The target is an enolpyruvate transferase domain-containing protein from a Deltaproteobacteria bacterium, or possibly one domain of it: MIPRVIDEIPILAVVACFARGKTVIKDAAELRVKETDRIKAITMELRRMGAQIEEKRDGIIIEGTGELKGCQCQSYKDHRIAMALIIAGLAAEGKTKIVAPECIEISFPGFEDTLRKVVRD

The starting design is a 70-residue minibinder: MLLLRISVDDRTIRLSAPVEVIKWLVRRLLSDGDARRLDRAIREGSSERALFRADYDLEGRRVRIRIVRQ

The site has three parts. An exposed target strand pairs with the binder's second strand, through backbone hydrogen bonds from target Val24 and Lys26 to binder Ser16 and Arg14. Beside it, a helical patch of target Ile11, Leu12 and Val15 receives binder Trp24. Near the target's N-terminus, Ile2 lies against binder Leu30, Tyr56, Leu58 and Val63. All structures and changes in binding described here are computed, not measured.

The first step is Y56L, and a binder given this mutation is predicted to bind no differently. Tyr56, on the binder's third strand, rests against target Ile2, which the smaller leucine only grazes. The other binder residues around Ile2 may make up the difference. The starting design remains the running best.

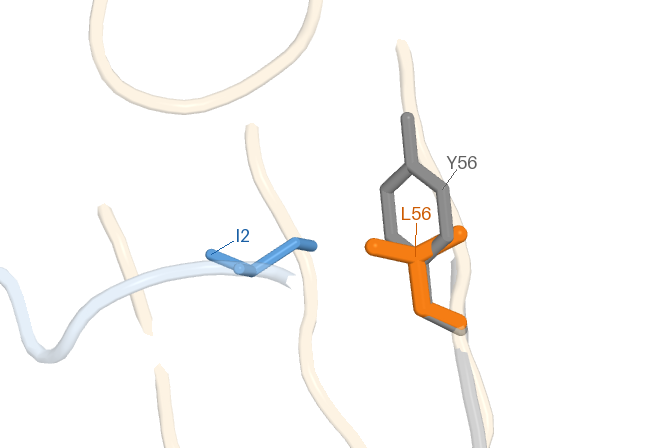
Y56L beside target Ile2, with the old side chain in gray, the new one in orange and the target in blue. These views use one predicted model apiece and draw its polar contacts as dashes; the text counts only contacts that most of the models share.

If we introduce A17M+W24I, we can expect much looser binding. Binder Ala17 sits against target Thr23 and Trp24 covers the helical patch, but the variant cannot be placed reliably. Methionine may crowd the strand, or isoleucine may cover too little of the patch. Neither is kept.

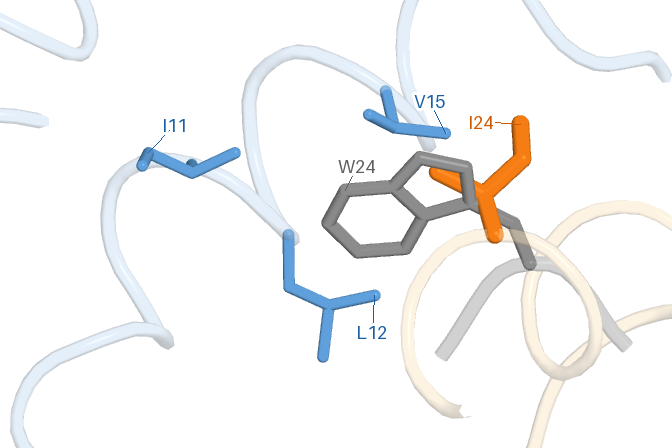
W24I with target Ile11, Leu12 and Val15.

The binder with R14F is predicted to be a far weaker hit than the running best. Arg14 lies along target Lys26 and forms a salt bridge with target Asp27. Phenylalanine cannot supply that charge, which may be why no dependable complex emerges. Arginine stays.

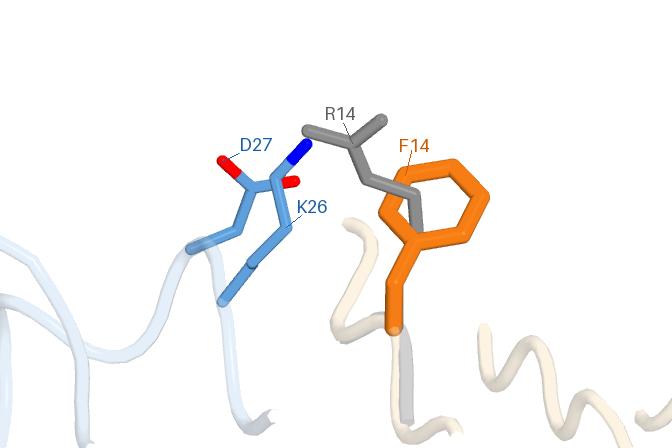
R14F with target Lys26 and Asp27.

For T12P+S16I, the predicted direction of binding is sharply upward. Both mutations lie on the binder's second strand, where position 12 still only brushes target Asp27 and position 16 keeps its backbone bond to target Val24. The contacts do not explain the gain. Isoleucine favors strand geometry and proline restricts the backbone, so either might steady the pairing edge. This variant becomes the running best.

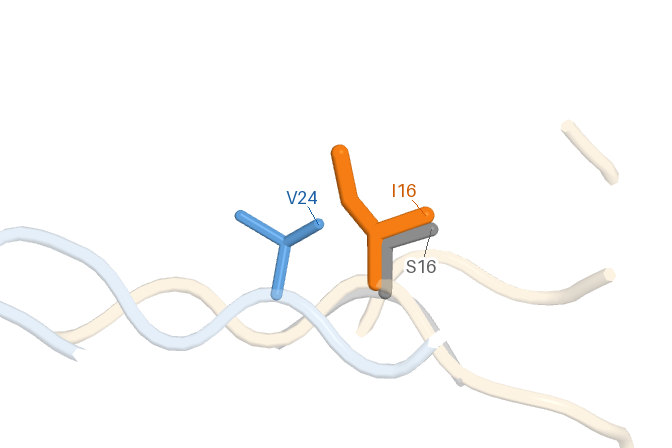
S16I with target Val24.

Given L15I, the binder is expected to bind better. Leu15, on the same strand, touches target Leu12 and Ile25, while isoleucine in this model keeps only Leu12. Added contact is therefore not the explanation, though a β-branched side chain may suit the strand better. The mutation is carried forward.

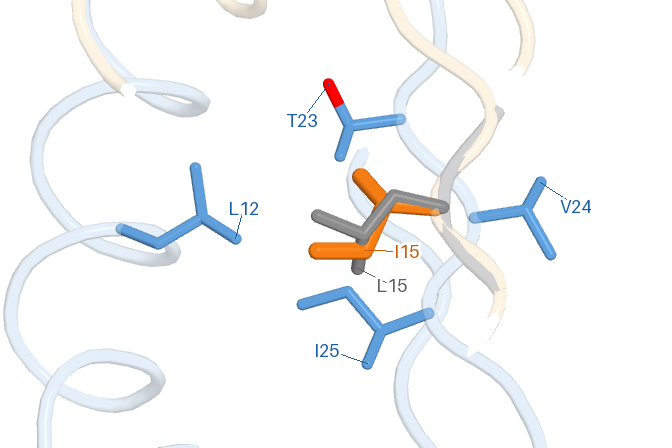
L15I with target Leu12, Thr23, Val24 and Ile25.

If we introduce R14N+I16E+W24V+R61N, the model gives much looser binding. The set removes the salt bridge to target Asp27, puts a charge on the pairing strand and shrinks the side chain over the helical patch. It also removes binder Arg61 from beside the like-charged target Arg4, but any relief appears outweighed, since no credible bound arrangement is found. The set is dropped.

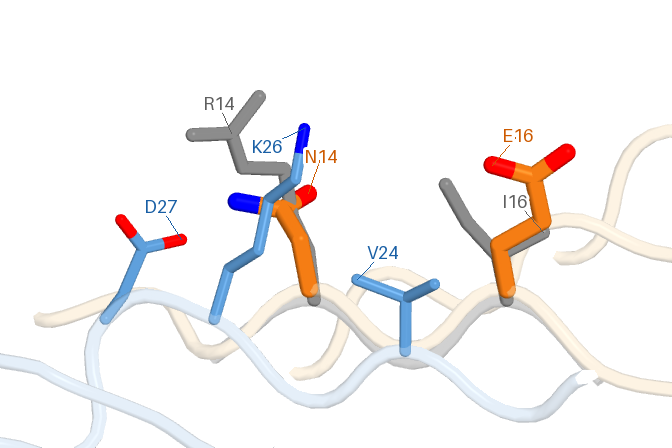
R14N+I16E laid onto the earlier design's pose, with target Val24, Lys26 and Asp27.

The binder with R14Q+W24Y is a weaker predicted hit than the running best. Gln14 keeps the backbone pairing but offers target Asp27 a hydrogen bond in place of a salt bridge. Tyr24 reaches target Leu12 and Val15 but misses Ile11. Along the binder's first helix, Glu20 now meets target Ala19, Val21 and Leu25 meet target Leu12, and Arg28 loses its packing against target Glu8. The new contacts apparently do not repay the losses, and neither mutation is kept.

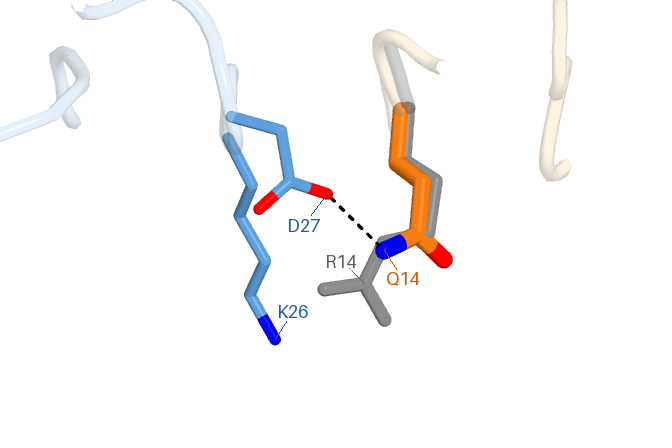
R14Q with target Lys26 and Asp27.

For P18S+V21E+I22D+L29P, predicted binding moves steeply downward. In the running best, Pro18 rests on target Gly21, Val21 skirts target Leu12 and Ala16, Ile22 has no lasting target contact, and Leu29 covers target Pro3 and Val5. The variant has no reliable placement and is discarded. Two new acids and a proline may disturb the binder's first helix, although this step isolates none of them.

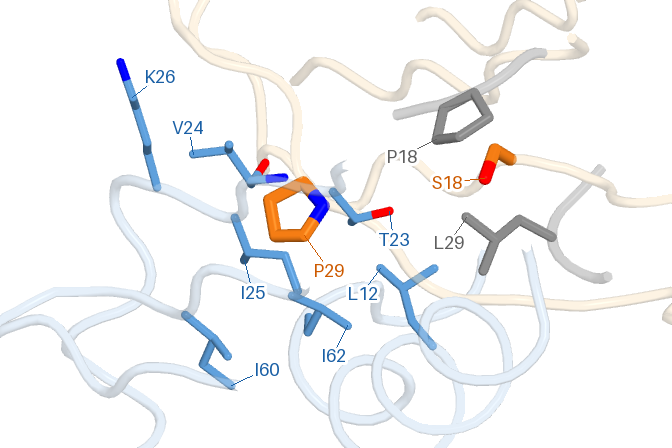
P18S+L29P laid onto the earlier design's pose, with target residues including Leu12 and Thr23 through Lys26.

A binder given L38F+I42V is predicted to bind about as before. Both positions lie on its second helix and make no consistent contact with the target before or after. These hydrophobic exchanges seem tolerated, but they are not adopted.

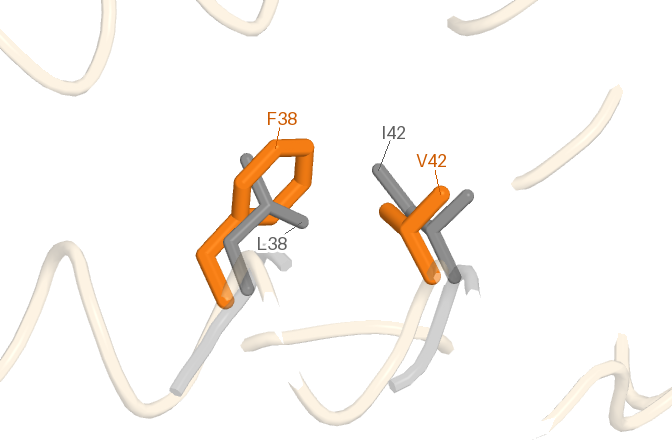
L38F+I42V, with no target residue near enough to draw.

If we introduce R14E+W24L+L29V+V63L, we can expect far looser binding. Glu14 would put an acid next to target Asp27, and Leu24 would offer the helical patch less surface. The other two mutations alter side chains that meet target Ile2, Pro3 and Val5. All three parts of the site are affected and no trustworthy complex results, so the cause stays open. The running best stands.

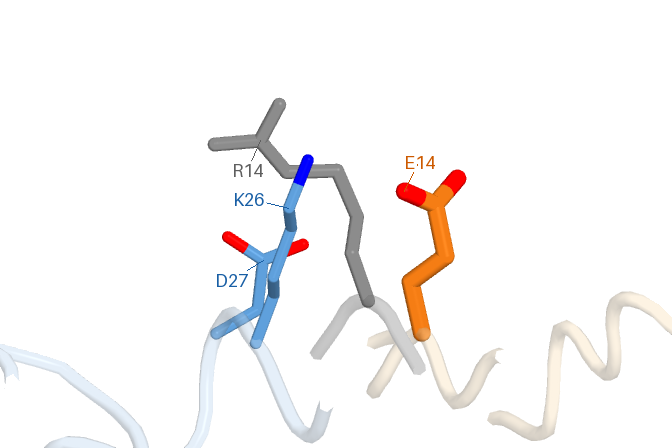
R14E with target Lys26 and Asp27.

The binder with V19A+S31P+A50P+L58D is a stronger predicted hit than the running best. Of these positions only 58, on the third strand, steadily touches the target. Leucine there simply leans on target Ile2, whereas aspartate contacts both Met1 and Ile2 and hydrogen-bonds to the Ile2 backbone. Binder Arg61 also gains a bond to that backbone, Arg14 gains a backbone hydrogen bond to target Asp27, and Ile13 reaches target Val5. An exposed terminal backbone plausibly welcomes polar partners, though Ala19 or the two loop prolines in the binder may contribute too. All four mutations are carried forward.

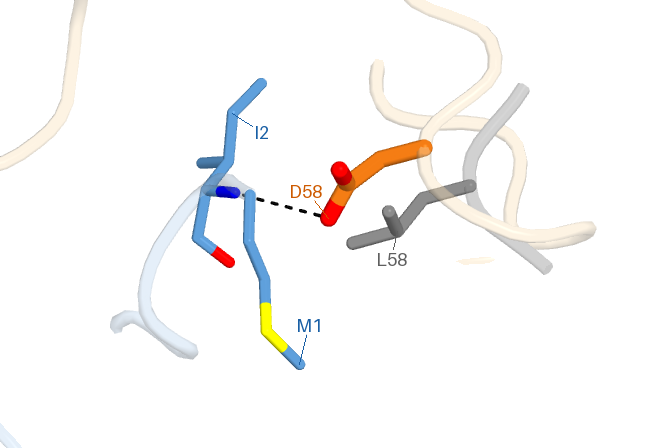
L58D with target Met1 and Ile2.

For P12R+I15A+I16S+Y56F, the computed direction is downward. Binder Ile15, which in the running best touches both target Leu12 and Ile25, becomes an alanine that hardly reaches the target. Ser16 preserves the backbone bond, Arg12 remains marginal, and Phe56 loses target Ile2. Binder Leu25 gains target Leu12, but Ile13, Arg14 and Leu30 give up contacts. Reduced hydrophobic packing is a reasonable explanation, and the set is rejected.

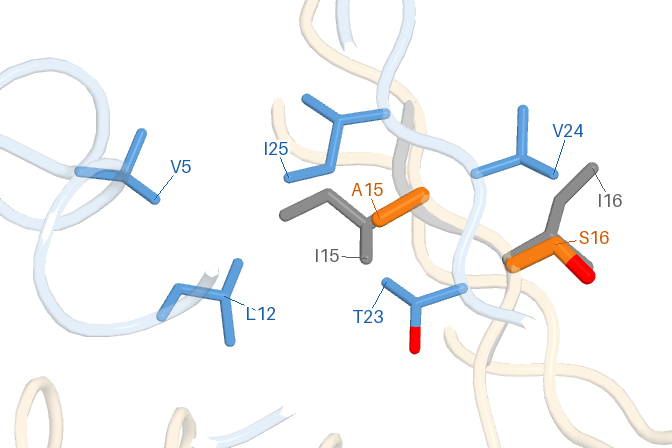
I15A+I16S with target Val5, Leu12 and Thr23 through Ile25.

Given I13F+P18I, the binder is predicted to bind worse. Phe13 keeps target Val5 and Ile6 and adds Asp27, a poor partner for a nonpolar ring. Ile18 only skims the target loop where proline sat on Gly21. Arg14 loses its backbone bond to target Asp27, Asp58 loses target Met1, and Arg61 loses its bond to target Ile2, suggesting that the binder sits differently. The pair is not kept.

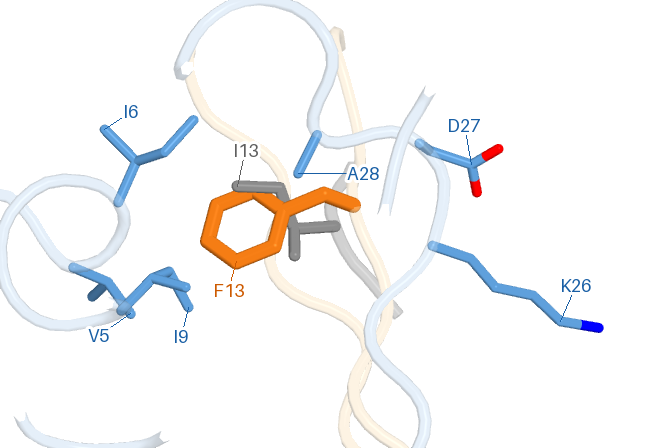
I13F with target residues including Val5, Ile6 and Asp27.

If we introduce I6L+E59N, predicted binding holds steady. Leucine on the binder's first strand meets target Val5 as isoleucine does, and Leu25 picks up that residue as Ile13 lets it go. In a binder loop, Asn59 has less contact with target Met1 than glutamate, at no evident net cost. The running best is unchanged.

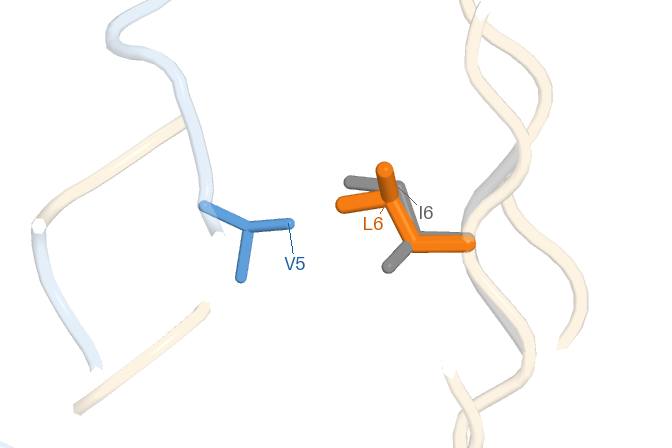
I6L with target Val5.

The binder with E20K+L30A is modelled as a hit comparable to the running best. Position 20, on the first helix, has no persistent target partner with either charge. Shortening the loop residue Leu30 gives up target Ile2, and binder Ile13 loses target Val5. Both contacts appear dispensable here, but the pair brings no gain and is left behind.

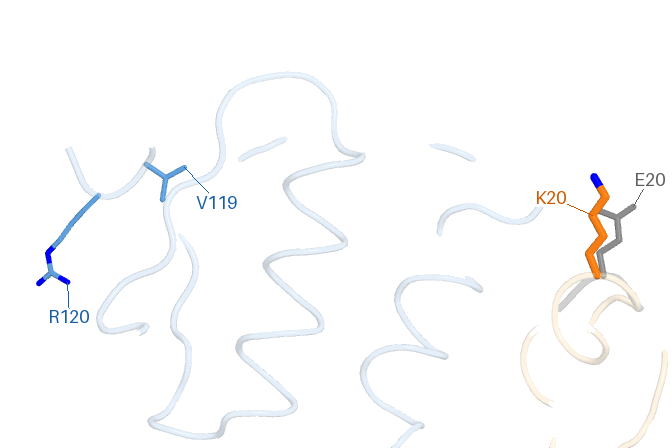
E20K with target Val119 and Arg120.

For L29P, the predicted direction is downward. Leu29, at the end of the binder's first helix, covers target Pro3 and Val5, whereas proline touches Ile2 and Pro3. Binder Ile13 also loses target Val5, and Leu30 loses target Ile2. Proline has a shorter reach and no amide hydrogen, so it may both uncover Val5 and distort the helix end. Leucine stays.

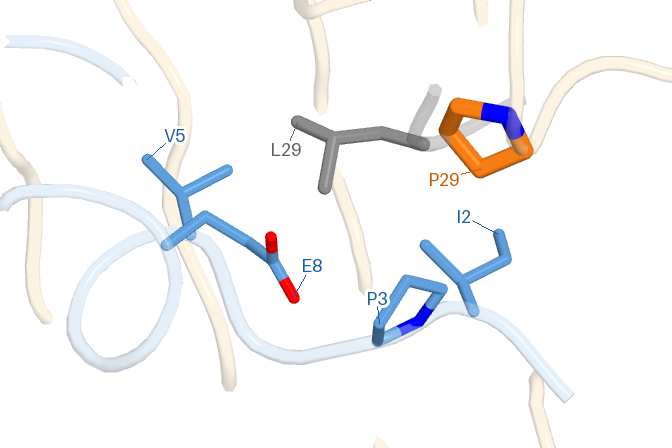
L29P with target Ile2, Pro3, Val5 and Glu8.

A binder given A17K is expected to bind far worse. Ala17 ends the pairing strand with its methyl group against target Thr23, and with lysine no convincing complex forms. Together with the earlier variant containing methionine here, this suggests there is little room for a long side chain. Alanine is retained.

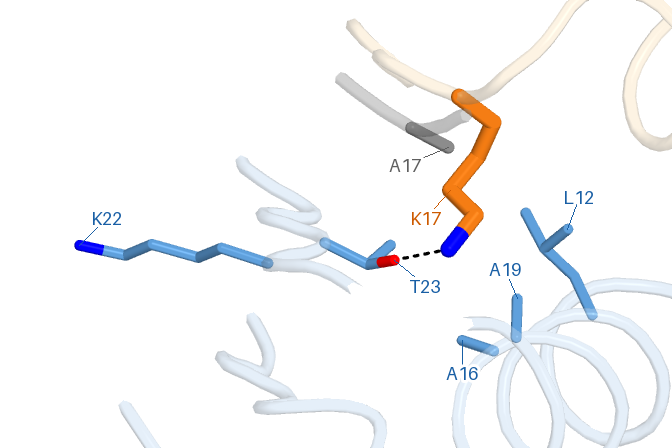
A17K with target Leu12, Ala16, Ala19, Lys22 and Thr23.

The best design overall carries T12P+L15I+S16I+V19A+S31P+A50P+L58D, has a confidently modelled interface, and is predicted to bind far better than the start: MLLLRISVDDRPIRIIAPAEVIKWLVRRLLPDGDARRLDRAIREGSSERPLFRADYDDEGRRVRIRIVRQ

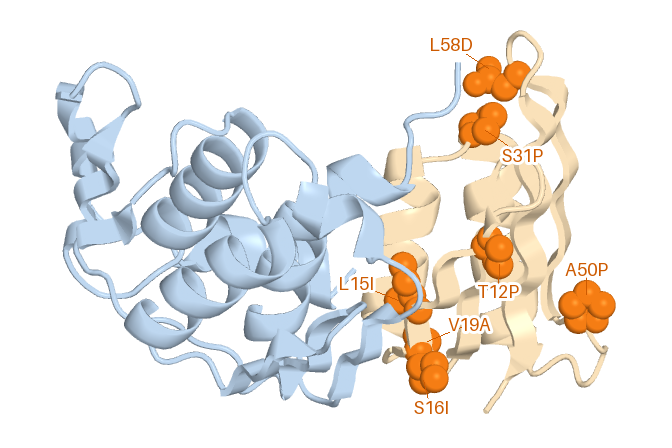
The final complex, with the target in pale blue, the binder in pale orange and side chains that differ from the start as orange spheres.

Against this target, the predictions favor a binder strand paired with target Val24 and Lys26. Along that strand they favor arginine at 14 for target Asp27, isoleucine at 15 for target Leu12 and Ile25, and a small alanine at 17. Pro12 and Ile16 are supported as a pair, as is keeping Ile13 and Pro18. On the binder's first helix, they favor the broad ring of Trp24 over the helical patch and Leu29 against target Pro3 and Val5. At the target's N-terminus, the preferred design offers the Ile2 backbone polar partners in Asp58 and Arg61, although Asp58 is tested only in a group.

Binder positions 6, 20, 30, 38, 42, 56 and 59 appear more forgiving. The predictions disfavor long side chains at 17, proline at 29, and every tested variant that replaces Arg14 or Trp24 or trims position 15 to alanine.